Reworking a minibinder for a Bacillus helix-turn-helix protein

The target is a helix-turn-helix domain-containing protein from Bacillus, possibly just one domain of it. Its binding site is mostly helical, with hydrophobic patches among charged side chains. None of the binders here has been made or tested, so every structure and outcome is a prediction.

Target sequence: MSYQEHVKTIQETLIYIEQYLKDDLPLQTLAKHAGYSRFHFHRMFKKVMKKSVVDYIRARRMTQAAKDLIHTDQRAIDIALQYRFGSQESFPRAFKKIYDMSPVRYRRLLKNVIDK

Starting 71-residue binder: MNQFDPRYVAFVRRLLREMRGLSASEQIELVKRYARTRPNREEVAFAYTVALAALKRGFPFDGERVLSRRR

Predicted complex (target, then binder):
């Protein structure tokens, strides 16, 4: 399979991930969707995307959670649960590592920008 | 706007360039300026959200590079 065929397969996987971002996305499900073994999928995804699929999904979930903070009035805890941030990592702590402020402060700051 | 739209990707990359070396308050003023001049203020805020994450942690939208290569 050519490099361009692998890129196309990964592109289709990214679309699938976006559609089911709030759902469980285990490696075996993604690999099966792509038509690869787990090991080949992990290697190919990392080669094309320059990060693991687990790290990619986490980053996408955090970005969508940040957008929902701005777009809705839902509590930060409810948004975190919807995007499957579990007990292993506190959502506010992970959020602050990226945005350098709490989710509540970020919401206030950015809503002020768009609501004017 | 989805992360795969080339126009959105281009805007995020422009924000990344303009935000480098700016303080947090300067970044917010830049975003406000774009929000005043663009029809979709939510899109500006979303692009800032993505750009800031990319600036701090690399490129959380790396898939956009792969998809945008089709241009």
């Amino acid at each position: 399979m050519s490099y361009q065929e692998h890129v196309k397969t990964i592109q289709e996987t990214l679309i699938y991930i976006e559609q089911y971002l709030k759902d469980d996305l285990p490696l075996q499900t993604l690999a099966k969707h792509a038509g690869y073994s787990r090991f080949h999928f992990h290697r190919m995804f990392k080669k094309v995307m320059k990060k693991s699929v687990v790290d990619y999904i986490r980053a996408r979930r955090m970005t969508q959670a940040a957008k929902d903070l701005i777009h809705t009035d839902q509590r930060a805890i409810d948004i975190a649960l919807q995007y499957r941030f579990g007990s292993q990592e506190s959502f506010p702590r992970a959020f602050k590592k990226i945005y350098d402020m709490s989710p509540v402060r970020y919401r206030r700051l950015l809503k002020n920008v768009i609501d004017k | 706007m989805n992360q795969f739209d080339p126009r959105y990707v281009a805007f995020v990359r422009r924000l990344l360039r303009e935000m480098r070396g700016l303080s947090a308050s300067e970044q917010i003023e830049l975003v406000k300026r774009y929000a005043r001049t663009r029809p979709n203020r939510e899109e500006v805020a979303f692009a800032y959200t993505v750009a800031l994450a990319a600036l701090k942690r690399g490129f959380p939208f790396d898939g956009e590079r792969v998809l945008s290569r089709r241009r």

The binder lays its third helix across target K67, I70, H71 and Y99, with further contacts from helix 2, helix 4 and the N-terminal loop. Each mutant is built on, and compared with, the best design so far: the incumbent. Mutated residues are always the binder's.

1. A53E+K56Y changes helix 3, where A53 grazes target I98 and Y99, and K56 forms a salt bridge with target D100. Per the model, the pair probably impairs recognition of the target. No reliable pose emerges, so contacts cannot say which mutation is responsible.

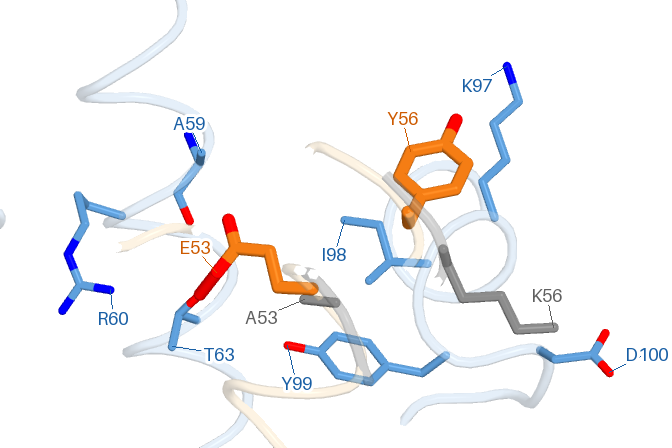
A53E+K56Y near target I98, Y99 and D100, with old side chains gray, new ones orange and target residues blue. The close-ups each come from a single predicted structure, whose polar contacts are dashed; a bond that most other predictions lack is treated as absent in the text.

2. K32I+A35M alters helix 2, where K32 rests against target V113 and A35 just reaches it. In terms of predicted binding, this is a large step backward. The complex is too uncertain to reveal why.

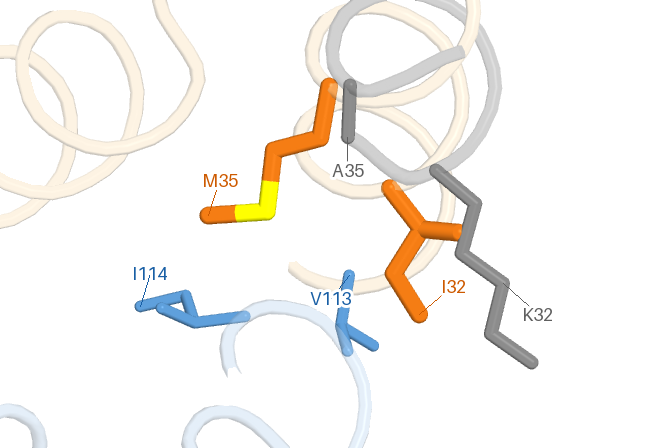
K32I+A35M beside target V113 and I114.

3. L52K+L67A replaces a helix 3 leucine lying against target Y99 and a helix 4 leucine brushing target Q11. Modelled binding far surpasses the incumbent's, and this mutant takes over. The binder shifts: K52 meets target I98 and Y99 and pairs with D100, while A67 skims target V7. Lysine plausibly suits this spot by offering both a greasy stem and a charged tip, though neither mutation is tried alone.

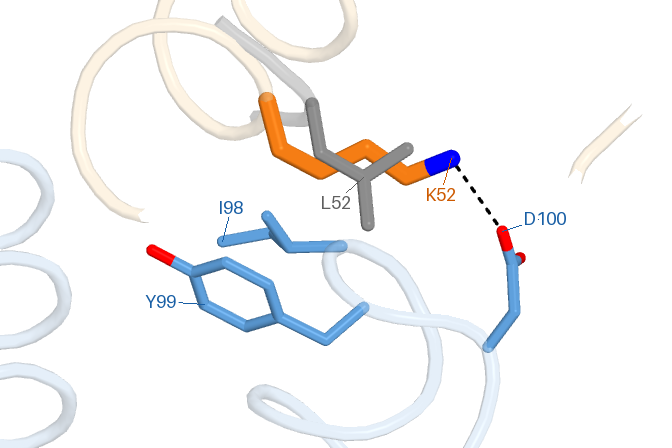
L52K with target I98, Y99 and D100.

4. A45Y enlarges a helix 3 alanine nestled against target I70 and I114. With this mutation, predicted binding weakens sharply. The tyrosine touches target L110, V113 and I114 but not I70, and binder R41 loses its hold on target I114 and K116. The ring probably needs more room than the close fit allows.

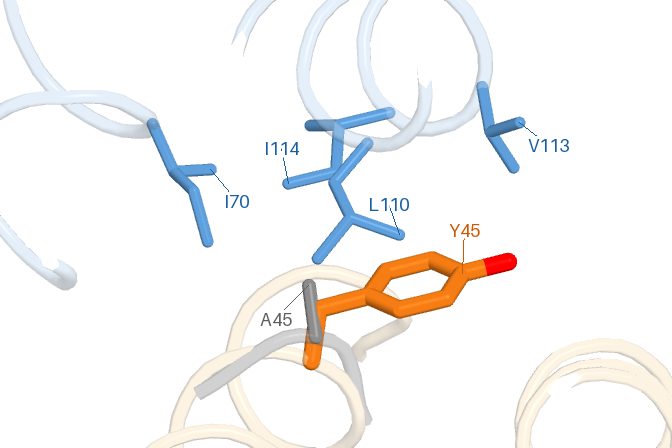
A45Y among target I70, L110, V113 and I114.

5. Y48R+T49S changes the middle of helix 3. Y48 leans on target Y106, while T49 contacts target A66 and K67 and hydrogen-bonds with Y99 and Y106. Per the model, recognition probably suffers badly. There is no dependable pose, but losing an aromatic ring and a methyl group may strip away central packing.

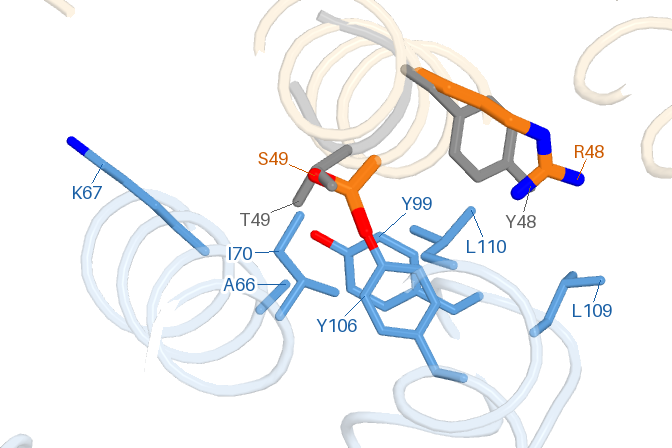
Y48R+T49S near target A66, Y99, Y106 and L110.

6. A45N+A67L replaces the alanine against target I70 and I114, and restores leucine where A67 skims target V7. In terms of computed binding, this is a major setback, with no trustworthy pose. Asparagine may be too large and polar for position 45, although the restored leucine could also contribute.

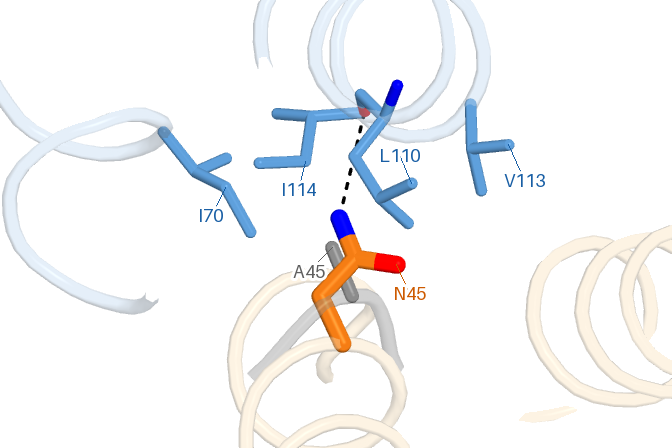
A45N facing target I70, L110, V113 and I114.

7. V50D puts an acid in helix 3, where valine only grazes target T63 and K67. Predicted binding surpasses the incumbent's, and V50D is carried forward. The aspartate forms salt bridges with target R60 and K67. Matching these positive charges likely outweighs losses elsewhere, including the hydrogen bond from binder E42 to target H71.

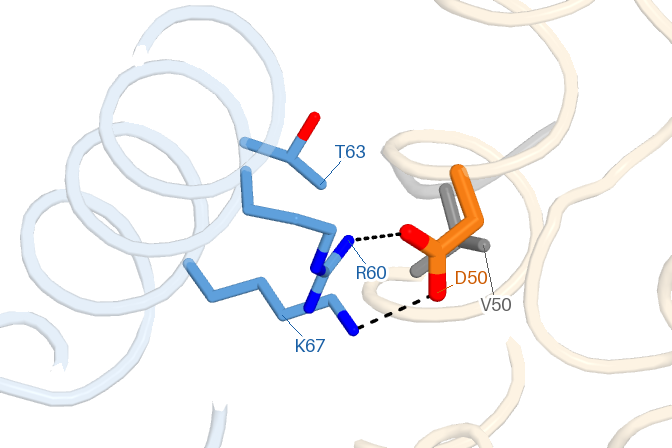
V50D with target R60, T63 and K67.

8. R69L swaps a helix 4 arginine lying against target Q11. With leucine, modelled binding holds steady, and the incumbent stays. L69 keeps target Q11 and adds V7 and V48, but binder D62 and V66 lose contacts, so the effects may cancel.

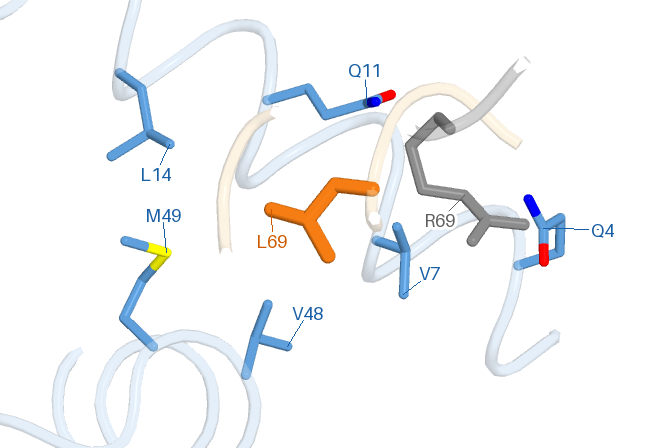
R69L near target V7, Q11 and V48.

9. Y8Q+R41W changes a helix 1 tyrosine hydrogen-bonded to target K67 and a helix 3 arginine resting on target I114 and K116. Per the model, the pair probably impairs recognition severely. Q8 makes no lasting contact, W41 sits against target I70 and I114, and binder A45 parts from I114. The missing hydrogen bond or crowding by tryptophan could be responsible.

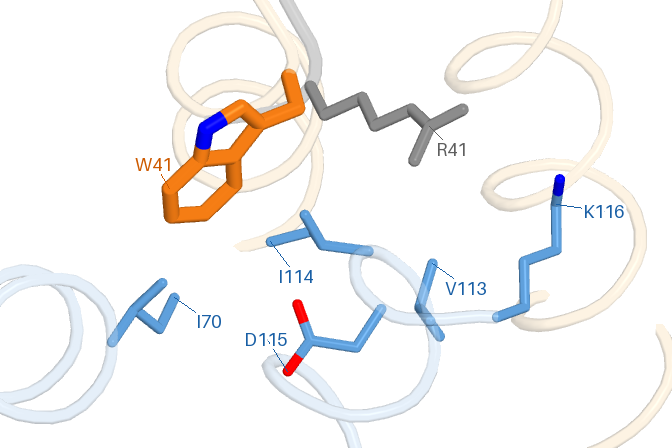
R41W beside target I70, I114 and K116.

10. F46Q+K56M alters helix 3. F46 covers target K67, I70 and H71, while K56 touches target K97 and I98 and pairs with D100. In terms of predicted binding, this is a step backward. Q46 retains only target K67, and M56 only target I98. Lost aromatic packing is a plausible cause, though the salt bridge disappears too.

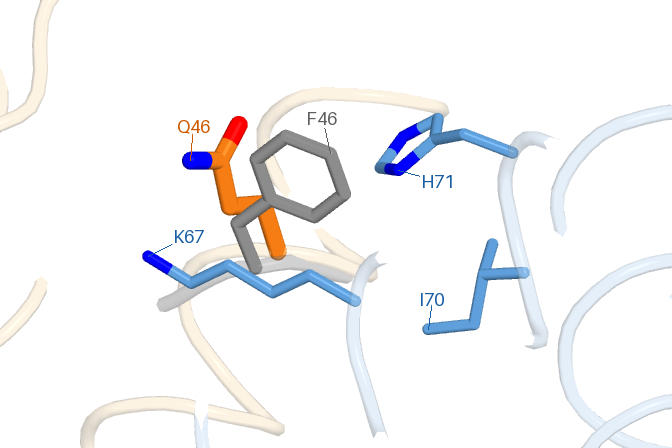
F46Q with target K67, I70 and H71.

11. I28S+F46Q replaces the same phenylalanine, together with a helix 2 isoleucine touching target L109. Computed binding trails the incumbent's. In a shifted pose, S28 still reaches L109, and Q46 hydrogen-bonds to target H71 but misses I70. Both mutants containing F46Q lose ground, which suggests, without proving, that the ring matters.

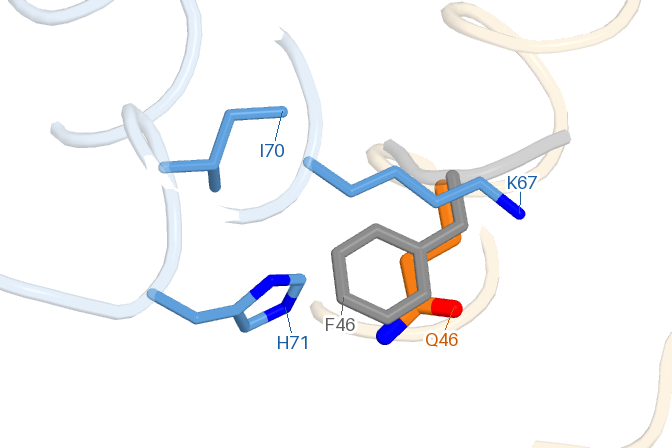
F46Q alongside target K67, I70 and H71.

12. R41D+F59D introduces acids where R41 rests on target I114 and K116, and where loop residue F59 lies against target K51. With both, predicted binding holds steady, and neither is kept. D41 retains target I114, and D59 forms a salt bridge with target K51. Both mutations may be neutral, or one may offset the other.

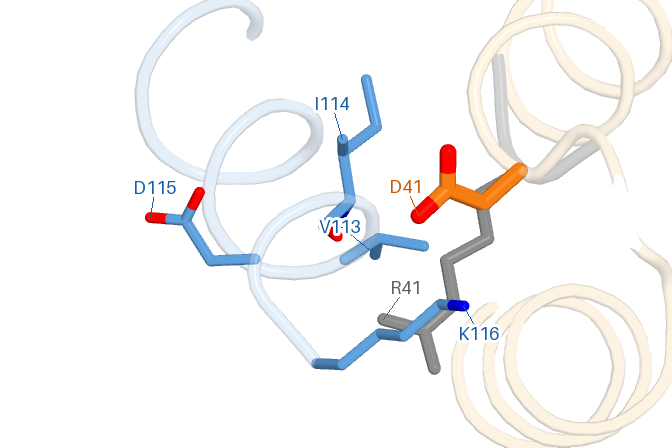
R41D near target I114, D115 and K116.

13. R41P+S68V changes that same arginine and a helix 4 serine with no stable target contact. Per the model, recognition probably remains intact, and the incumbent stands. P41 only brushes target I114, and V68 finds no lasting partner, so the arginine's contacts appear dispensable.

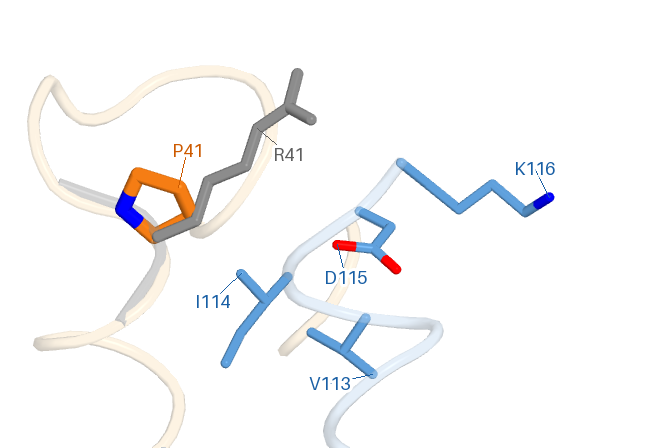
R41P near target V113, I114 and K116.

14. Q3I+F59E changes two loop residues: Q3 hydrogen-bonds to target E18, Y56 and R60, and F59 lies against target K51. In terms of modelled binding, this is an improvement, and it becomes the incumbent. I3 touches only target E18, E59 pairs with target K51, and binder D62 moves its salt bridge from K51 to target R60. The rearranged charges may explain the gain, but neither mutation is isolated.

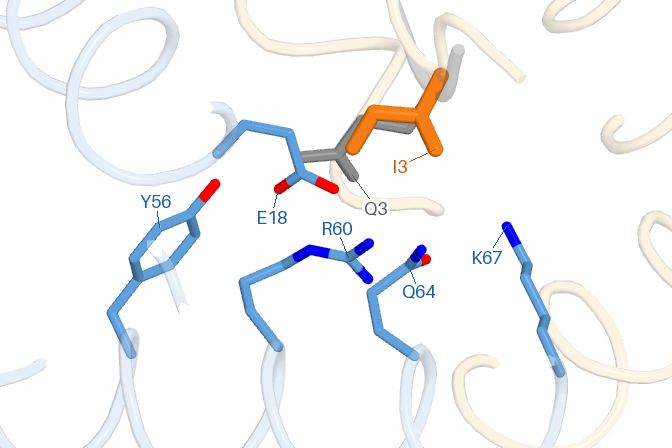
Q3I with target E18, Y56 and R60.

15. R41Y+D50F puts rings in place of the arginine on target I114 and K116 and the aspartate bridging target R60 and K67. Predicted binding falls far behind the incumbent's, and no convincing pose forms. Losing the acid is a likely cause, given the V50D result, though a bulky ring at position 41 may also hurt.

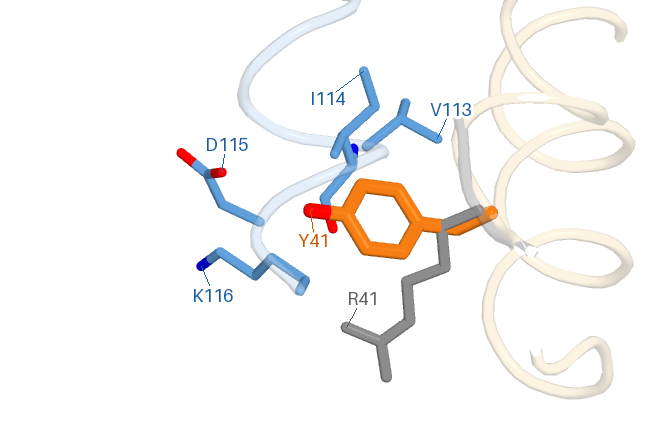
R41Y, laid onto the incumbent's pose, near target I114 and K116.

16. K56V shortens the helix 3 side chain that touches target K97 and I98 and pairs with D100. With valine, computed binding holds steady, so the incumbent remains. V56 contacts only target I98. The salt bridge seems expendable, perhaps because binder K52 also pairs with D100.

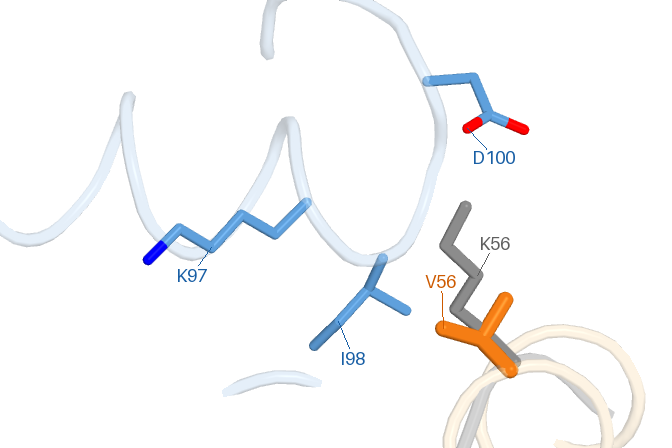
K56V beside target K97, I98 and D100.

17. I28R+E59N replaces the isoleucine on target L109 and the glutamate paired with target K51. Per the model, this probably impairs recognition. R28 still touches L109, while N59 has no consistent partner. Either the lost salt bridge or a charge against leucine could account for the decline.

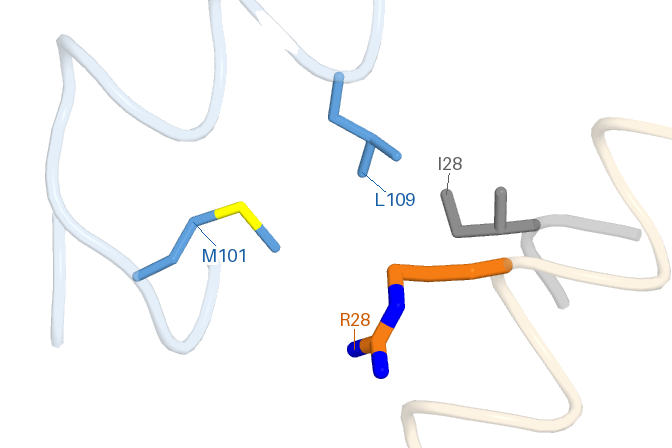
I28R with target M101 and L109.

18. A35G+R69H changes a helix 2 alanine that just reaches target V113 and a helix 4 arginine now only grazing target Q11. In terms of predicted binding, it is neither a gain nor a loss, and is not kept. G35 still skims V113 and H69 makes no stable contact, suggesting that both positions are peripheral.

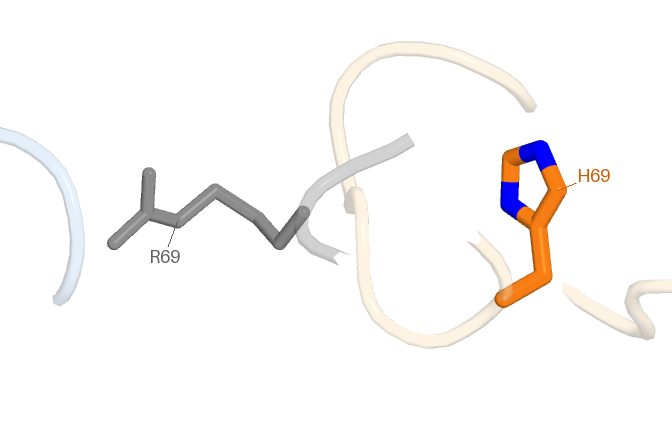
R69H, with the old binder laid onto the new pose and no target residue close enough to draw.

The best design overall is mutant 14, which carries Q3I+V50D+L52K+F59E+L67A relative to the start. It is predicted to bind far better than the starting binder, with a confidently modelled interface.

Final sequence: MNIFDPRYVAFVRRLLREMRGLSASEQIELVKRYARTRPNREEVAFAYTDAKAALKRGEPFDGERVASRRR

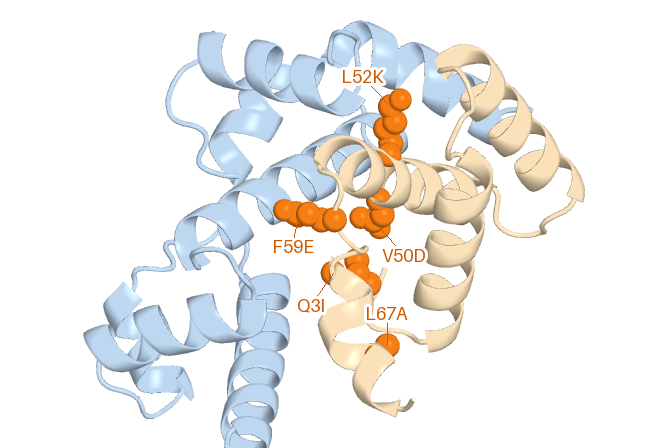
The whole final complex, with the target pale blue, the binder pale orange and side chains that differ from the start as orange spheres.

What does this target want from a binder? The predictions favor a closely fitted helix 3 with largely nonpolar packing at its center. That means a small alanine at binder position 45 against target I70 and I114, and probably an aromatic ring at 46 over target K67, I70 and H71. Binder Y48 and T49, around target Y99 and Y106, look worth keeping, although they are only changed together.

Around that center, the predictions favor complementary charges. The clearest case is an acid at binder position 50, between target R60 and K67. Paired mutations also support lysine at 52 beside target D100, accompanied by alanine at 67, and glutamate at 59 beside target K51, accompanied by isoleucine at 3.

The models argue against enlarging binder A45 or giving up the acid at 50. On evidence from paired mutations only, they also discourage polar replacements for binder I28 or F46, large rings at 41, and hydrophobic replacements at 32 and 35 together. Binder positions 68 and 69 appear forgiving, and position 56 tolerates valine in a design that already has K52.